# Nanobody mutations against a Desulfatibacillum sensory transduction regulator

The target was a sensory transduction regulator from *Desulfatibacillum*.

Target sequence: MAGSWNCVRTRDLLEDLGVSIVKEDVSRGLLVASDEANAIINMVFDCDGEVLIMEQIVSVVPENNTEEFFKRVLQINREILYGAFAVDINARVLLFRATHPFDRLTKYMIESSLRGLEQAMGLFGTELARFHSAAG

Starting nanobody, numbered sequentially along the chain: QVQLQESGGGLVQPGGSLRLSCAASGSIIIIIAMGWYRQAPGKQRELVAAIYIDGSADYADSVKGRFTISRDNAKNTVYLQMNSLKPEDTAVYYCTARELGAREPYWGQGTQVTVSS

Predicted structure:
């Protein structure tokens, strides 16, 4: 049962990193974790497969200037090393998403993506938020 | 694993009001959107209203100003207040929910709304 072992491994690595488990769905291999001081807010860890998938909601996609918003997000993605911004299937929610193979997964691989999100929000978060208020 | 239970449908006269409710239950992680679609006989299923995790909402042009969607995040429940109902609002109304990480949305079984004299 690779998913069961993968969730246990992921949980152990998150606890070692000081990231708090907020919620768990064992049957689907899902963990939700937070470290709010470091920009990790209800990040979902999908352990059900050979690849760990990490996803966090960043914002809702703005109603106006959506094309310019998406172009800027794509440009910002060149600055993120261990993950990227993405949208949900309806393109209404902006997500941070990272993937790591479970084969030889280390805490440093997870930590790199967590720090990547933290740094991206620190550098670009205010700029992206302005699309909701200043774009008019 | 997420189950949607609709309620509040029925028969109403033109100009009347109905309030639909839909509660999500089961093993829920994070619901990022909830909403309502409708399908009249011989027609394609169409979006009526959706509400997103930040409280923002989208409405079909045909219902703007008459319908209001709202969400109780603590109960994972969405409501559709339908005012000034018209015969063309007659349809089966389906609740839907999208969970973060899910490839497909969840659908309710639907509730009939009939607007007729």

None of these binders was made or assayed; all structures and binding effects are predictions.

## S27T/I28T/Y52M/S56I

Predicted affinity decreased sharply with S27T/I28T/Y52M/S56I. In the starting nanobody, S27 in CDR1 hydrogen-bonded to target D25 and, through the backbone, to R28, while Y52 in CDR2 rested against target R92. Binder I28 and S56 were peripheral. The mutant could not be placed reliably on the target, and the starting sequence remained the working design.

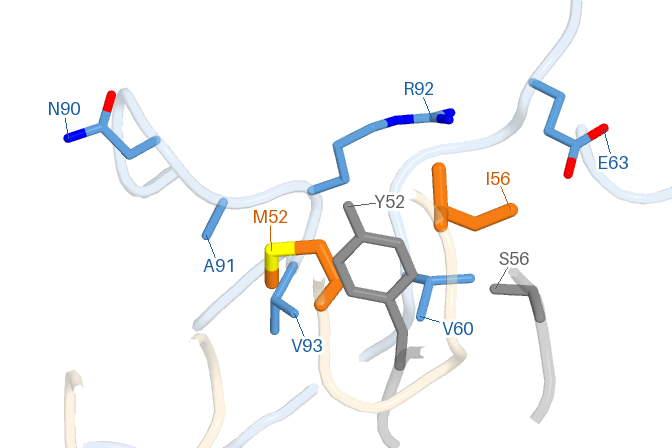
Y52M and S56I near target V60, R92 and V93, with old side chains gray, new ones orange and target residues blue. In every panel, a dashed line is a polar contact in that particular model; the description keeps to bonds found in a majority of the models.

## I29G/R98K/L100I/Y106S

I29G/R98K/L100I/Y106S came out behind in the prediction. Binder I29 had lain against target K23, L30, V32 and V44, and L100 in CDR3 against target V44, I57 and L95. Glycine offers no side chain to cover such hydrophobic surface, a plausible cost, although the mutant's binding mode was uncertain.

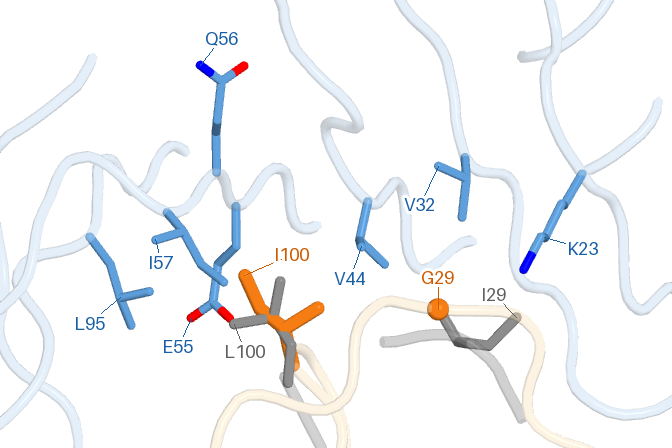
L100I and I29G with target K23, V32, V44, I57 and L95.

## Y52L/D58S/L100Y/R103F

The combination Y52L/D58S/L100Y/R103F was expected to hurt binding. It removed the CDR2 carboxylate, D58, that formed a salt bridge with target R92, and put a bulky ring in place of binder L100. Either could have mattered, but no dependable complex emerged to show how.

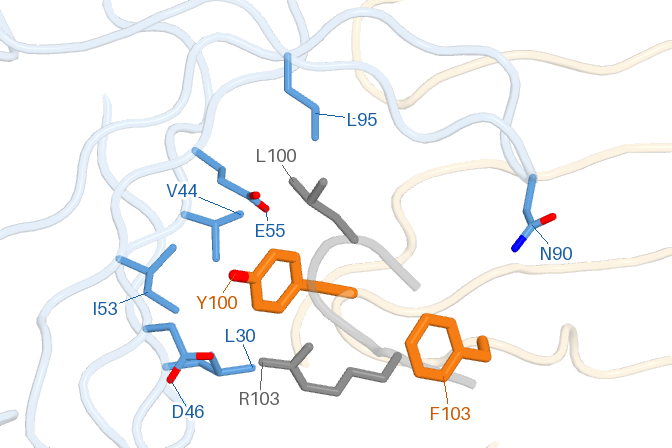
L100Y and R103F with target V44, E55, N90 and L95.

## I30H/Y52W/S56R/L100E

With I30H/Y52W/S56R/L100E, predicted affinity decreased greatly, and the complex was poorly defined. L100E brought a charge to the hydrophobic patch of target V44, I57 and L95, where shedding its water would probably be costly. S56R also introduced a positive charge near target R92.

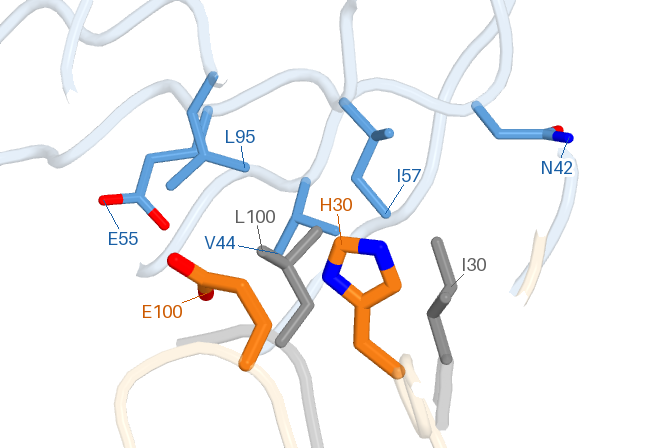
L100E and I30H with target N42, V44, I57 and L95.

## R98L

R98L increased predicted affinity and entered the working design. The CDR3 arginine had contacted target I89 and hydrogen-bonded to N90. Leucine kept the former contact and gave up the bond, while binder I32 gained contact with target V93. This single mutation suggested that a nonpolar partner for target I89 was worth more than the hydrogen bond.

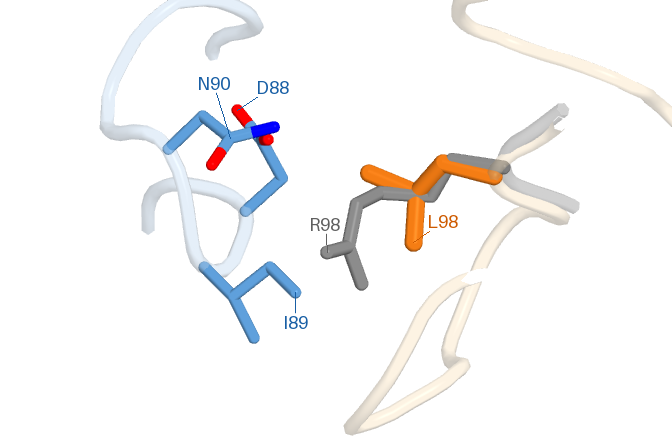
R98L beside target D88, I89 and N90.

## I53R

I53R came out behind the new working design in the prediction. The CDR2 isoleucine had sat against target I57, which arginine only grazed. Despite some new contacts elsewhere, binder I29, I32 and L100 lost their respective contacts with target V44, D88 and L95. A long, charged side chain apparently suited this nonpolar spot poorly.

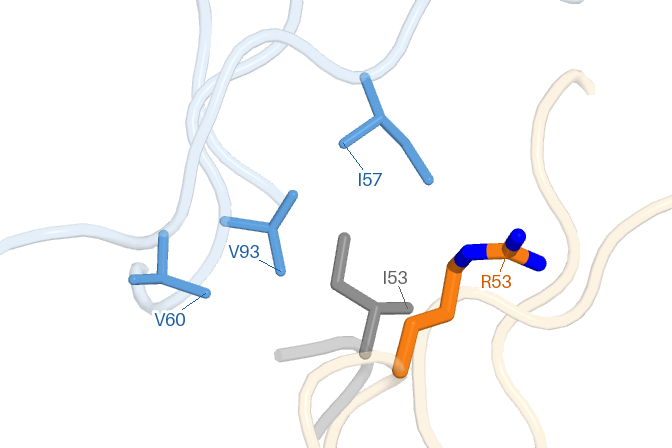
I53R with target I57, V60 and V93.

## I29V/D58F/R103D/Y106M

Predicted affinity decreased with I29V/D58F/R103D/Y106M. The shorter valine still reached target L30 and V32 but lost V44 and K23, including the backbone hydrogen bond. D58F removed the salt bridge to target R92, and Y106M a hydrogen bond to target R28. A new contact between binder Y52 and target V93 evidently did not compensate.

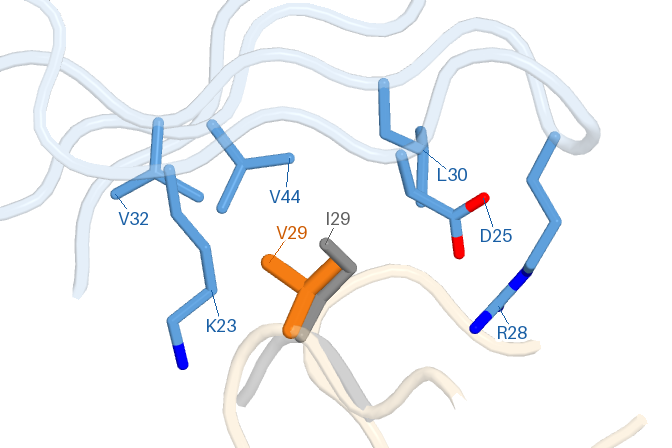
I29V with target K23, L30, V32 and V44.

## I28T/I30W/L100S/R103K

I28T/I30W/L100S/R103K was expected to hurt binding severely. No trustworthy arrangement was found, so the cause remained tentative. Serine is probably too small and polar to replace binder L100 against target V44, I57 and L95, and tryptophan may have crowded the surface that binder I30 had only brushed.

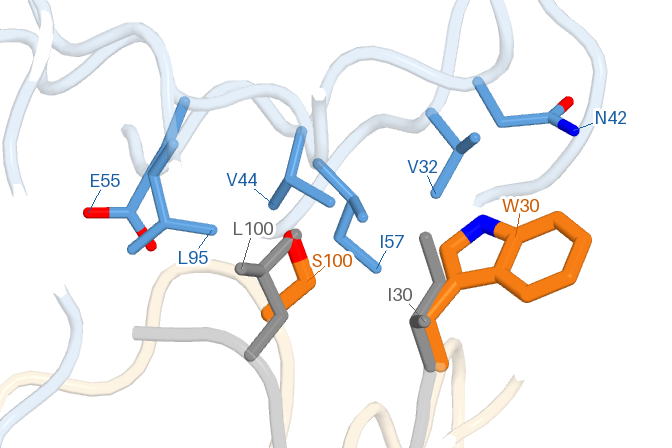
I30W and L100S with target N42, V44, I57 and L95.

## S27A/I28V/E99D/A102F

The prediction put S27A/I28V/E99D/A102F far behind. Alanine lost the hydrogen bond to target D25, binder I32 lost target V93, and binder R103 came close to the like-charged target R97. These changes may have outweighed the favorable ones: binder D99 kept the salt bridge to target R28, the valine gained a backbone hydrogen bond to target K23, and the phenylalanine met target R28 and L30.

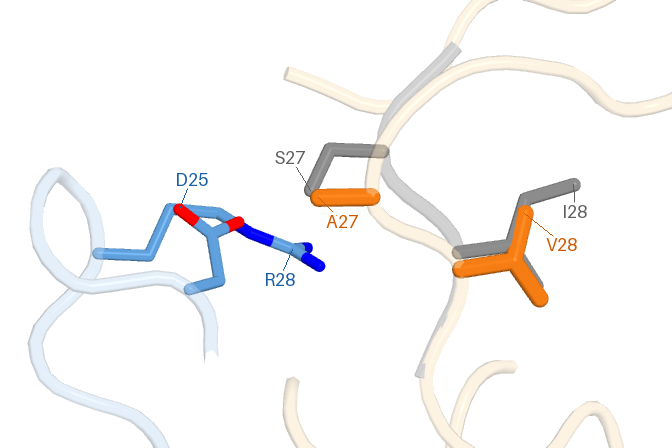
S27A and I28V beside target D25 and R28.

## S27D/I32D/I53L/G101N

A large decrease in predicted affinity followed S27D/I32D/I53L/G101N. Binder S27 had bonded to target D25, and binder I32 had contacted target I57, D88 and V93. Both aspartates thus replaced neighbors of acidic residues, making repulsion a reasonable inference, though the mutant complex was too uncertain to confirm it.

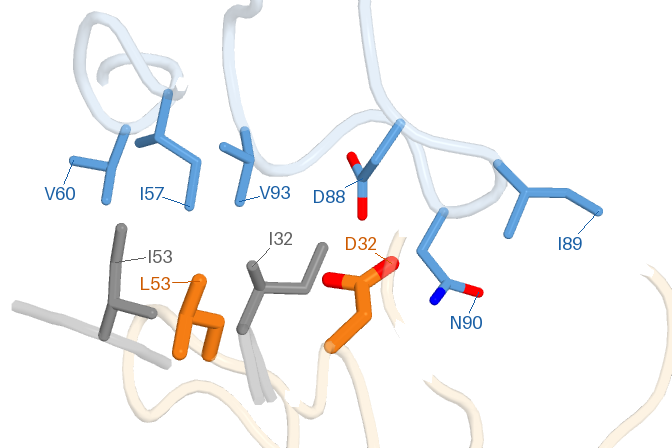
I32D and I53L with target I57, D88 and V93.

## Y106H

Y106H left predicted affinity about the same and was not kept. The CDR3 tyrosine's hydrogen bond to target R28 gave way to a glancing contact, while binder G101 gained a backbone hydrogen bond to target E55. Either the lost bond mattered little or the new one offset it.

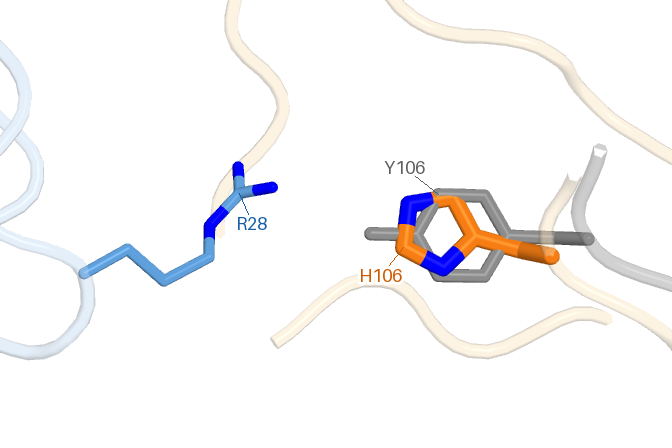
Y106H beside target R28.

## I30L/I32V/G101K/Y106F

I30L/I32V/G101K/Y106F came out level in the prediction, leaving the working design unchanged. Where glycine had scarcely reached the target, lysine formed salt bridges with target D46 and E55 and lay along L30 and V44. The new leucine met target I57, but binder positions 32 and 100 lost that contact, and phenylalanine could not hydrogen-bond to target R28. Gains and losses may have cancelled.

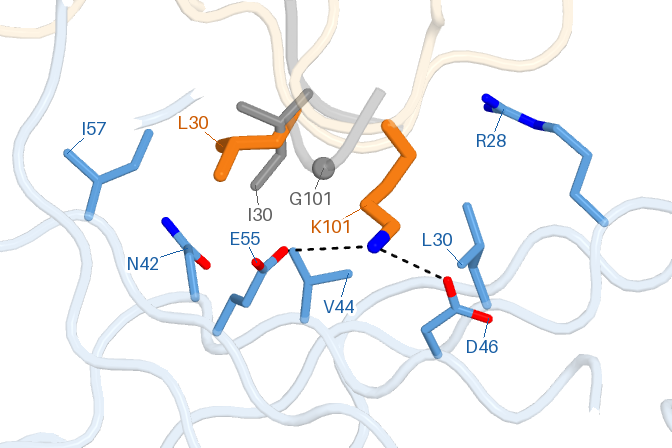
G101K and I30L with target V44, D46, E55 and I57.

## I28L/I32M/I53S/D54E

I28L/I32M/I53S/D54E decreased predicted affinity. Serine at binder position 53, like arginine before it, largely gave up target I57. Methionine kept target I57 and reached L95, but lost D88 and V93. Binder positions 28 and 54 retained their contacts, so the other two mutations seemed the likelier causes.

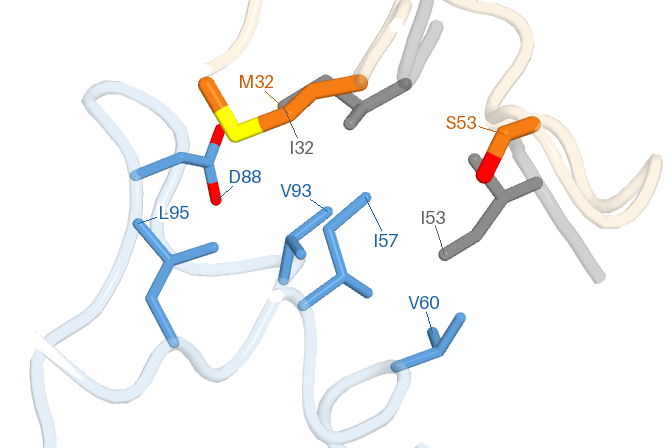
I32M and I53S with target I57, D88, V93 and L95.

## I53V/S56A/L100M/G101L

I53V/S56A/L100M/G101L came out ahead in the prediction, and all four mutations joined R98L in the working design. Binder L101 lay against target V44, D46 and E55, surface that glycine had left largely uncovered. Methionine kept target V44 and I57 while exchanging L95 for E55 and Q56. Valine preserved the contact with target I57, and alanine stayed peripheral. Broader coverage by CDR3 plausibly explained the gain, although no mutation was isolated.

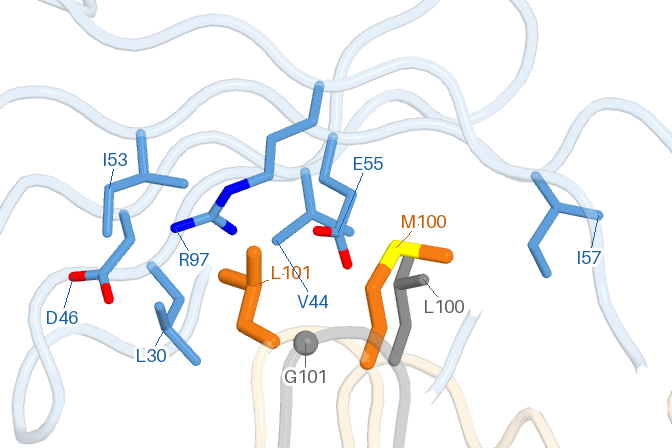
L100M and G101L with target V44, D46, E55 and I57.

## A57I

A57I was expected neither to help nor to hurt, and was not retained. The CDR2 alanine had made no consistent contact, and isoleucine merely skimmed target R92, as befits a position at the rim. Binder I32 traded target I57 and D88 for V93 without evident net effect.

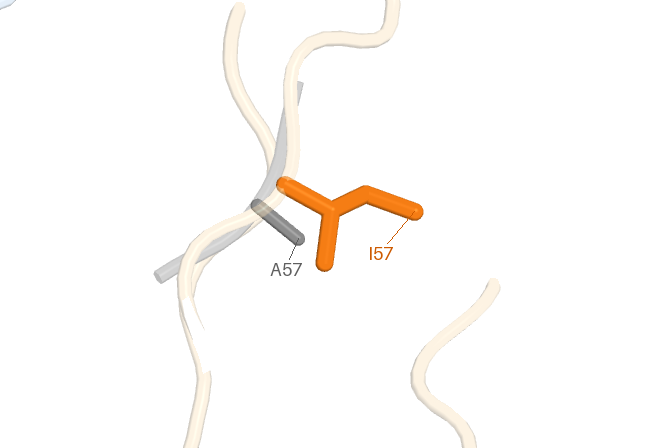
A57I on the binder, with no target residue near enough to draw.

## I28F/I30N/L98E/M100L

Predicted affinity decreased steeply with I28F/I30N/L98E/M100L. The glutamate lost leucine's contact with target I89 and sat beside target D88, suggesting charge repulsion. Asparagine gained a hydrogen bond to the backbone of target N42, but binder I29 lost its own to target K23. Leucine at position 100 had served in earlier working designs and again reached target L95, making it a less likely main cause.

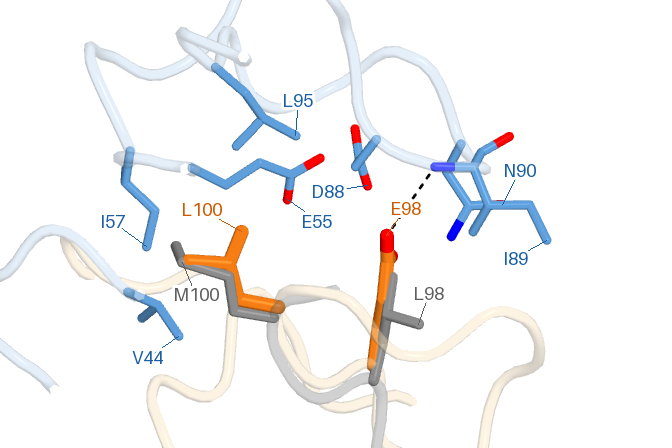
M100L and L98E with target V44, I57, D88 and I89.

## I30W/Y52Q/V53R/L101S

I30W/Y52Q/V53R/L101S fell far behind in the prediction and yielded no reliable complex. Binder I30 had fitted against target N42 and V44, where tryptophan may have been too large. Arginine at position 53 had already been unfavorable alone, and serine probably surrendered the surface covered by binder L101.

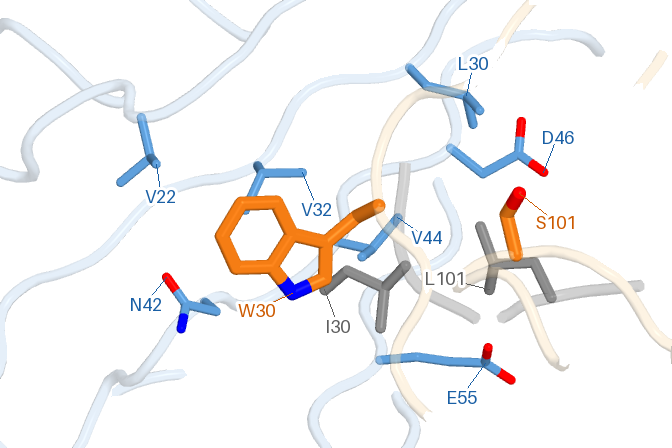
L101S and I30W with target N42, V44, D46 and E55.

## The final design and the target's preferences

The best design carried I53V/S56A/R98L/L100M/G101L. It came out far ahead of the starting nanobody in the prediction, and its interface was modelled with moderate confidence.

Final sequence: QVQLQESGGGLVQPGGSLRLSCAASGSIIIIIAMGWYRQAPGKQRELVAAIYVDGAADYADSVKGRFTISRDNAKNTVYLQMNSLKPEDTAVYYCTALEMLAREPYWGQGTQVTVSS

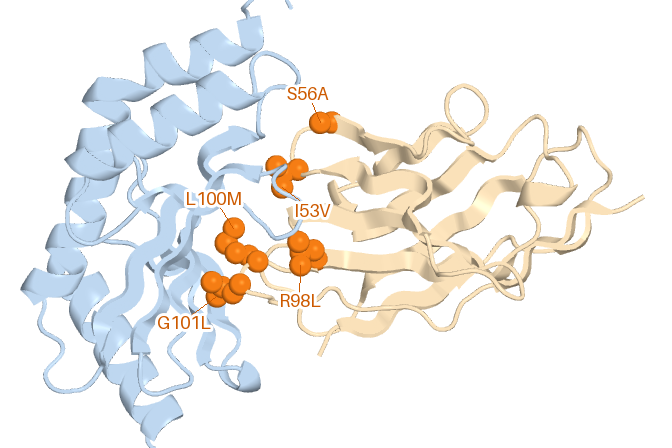
The final complex, with the target pale blue, the binder pale orange and side chains that differ from the start as orange spheres.

The predictions favored an aliphatic core. In CDR3, this meant leucine at 98 against target D88 and I89, the only gain traced to one mutation, with methionine at 100 and leucine at 101 covering target V44, D46 and E55 through I57. In CDR1, isoleucines at 29, 30 and 32 covered the target's L30, V32, N42, V44 and I57. Binder position 53 suited valine or isoleucine against target I57.

Around this core, the favored designs kept binder S27 hydrogen-bonded to target D25, binder E99 paired with target R28, and binder Y52 and D58 against target R92, although none was varied alone. Binder positions 57 and 106 each tolerated a single mutation.

The predictions disfavored arginine at binder position 53. Less certainly, because the evidence came from combined mutations, they also argued against acidic residues at 27, 32, 98 or 100, shorter side chains at 29, tryptophan at 30, and serine at 53, 100 or 101.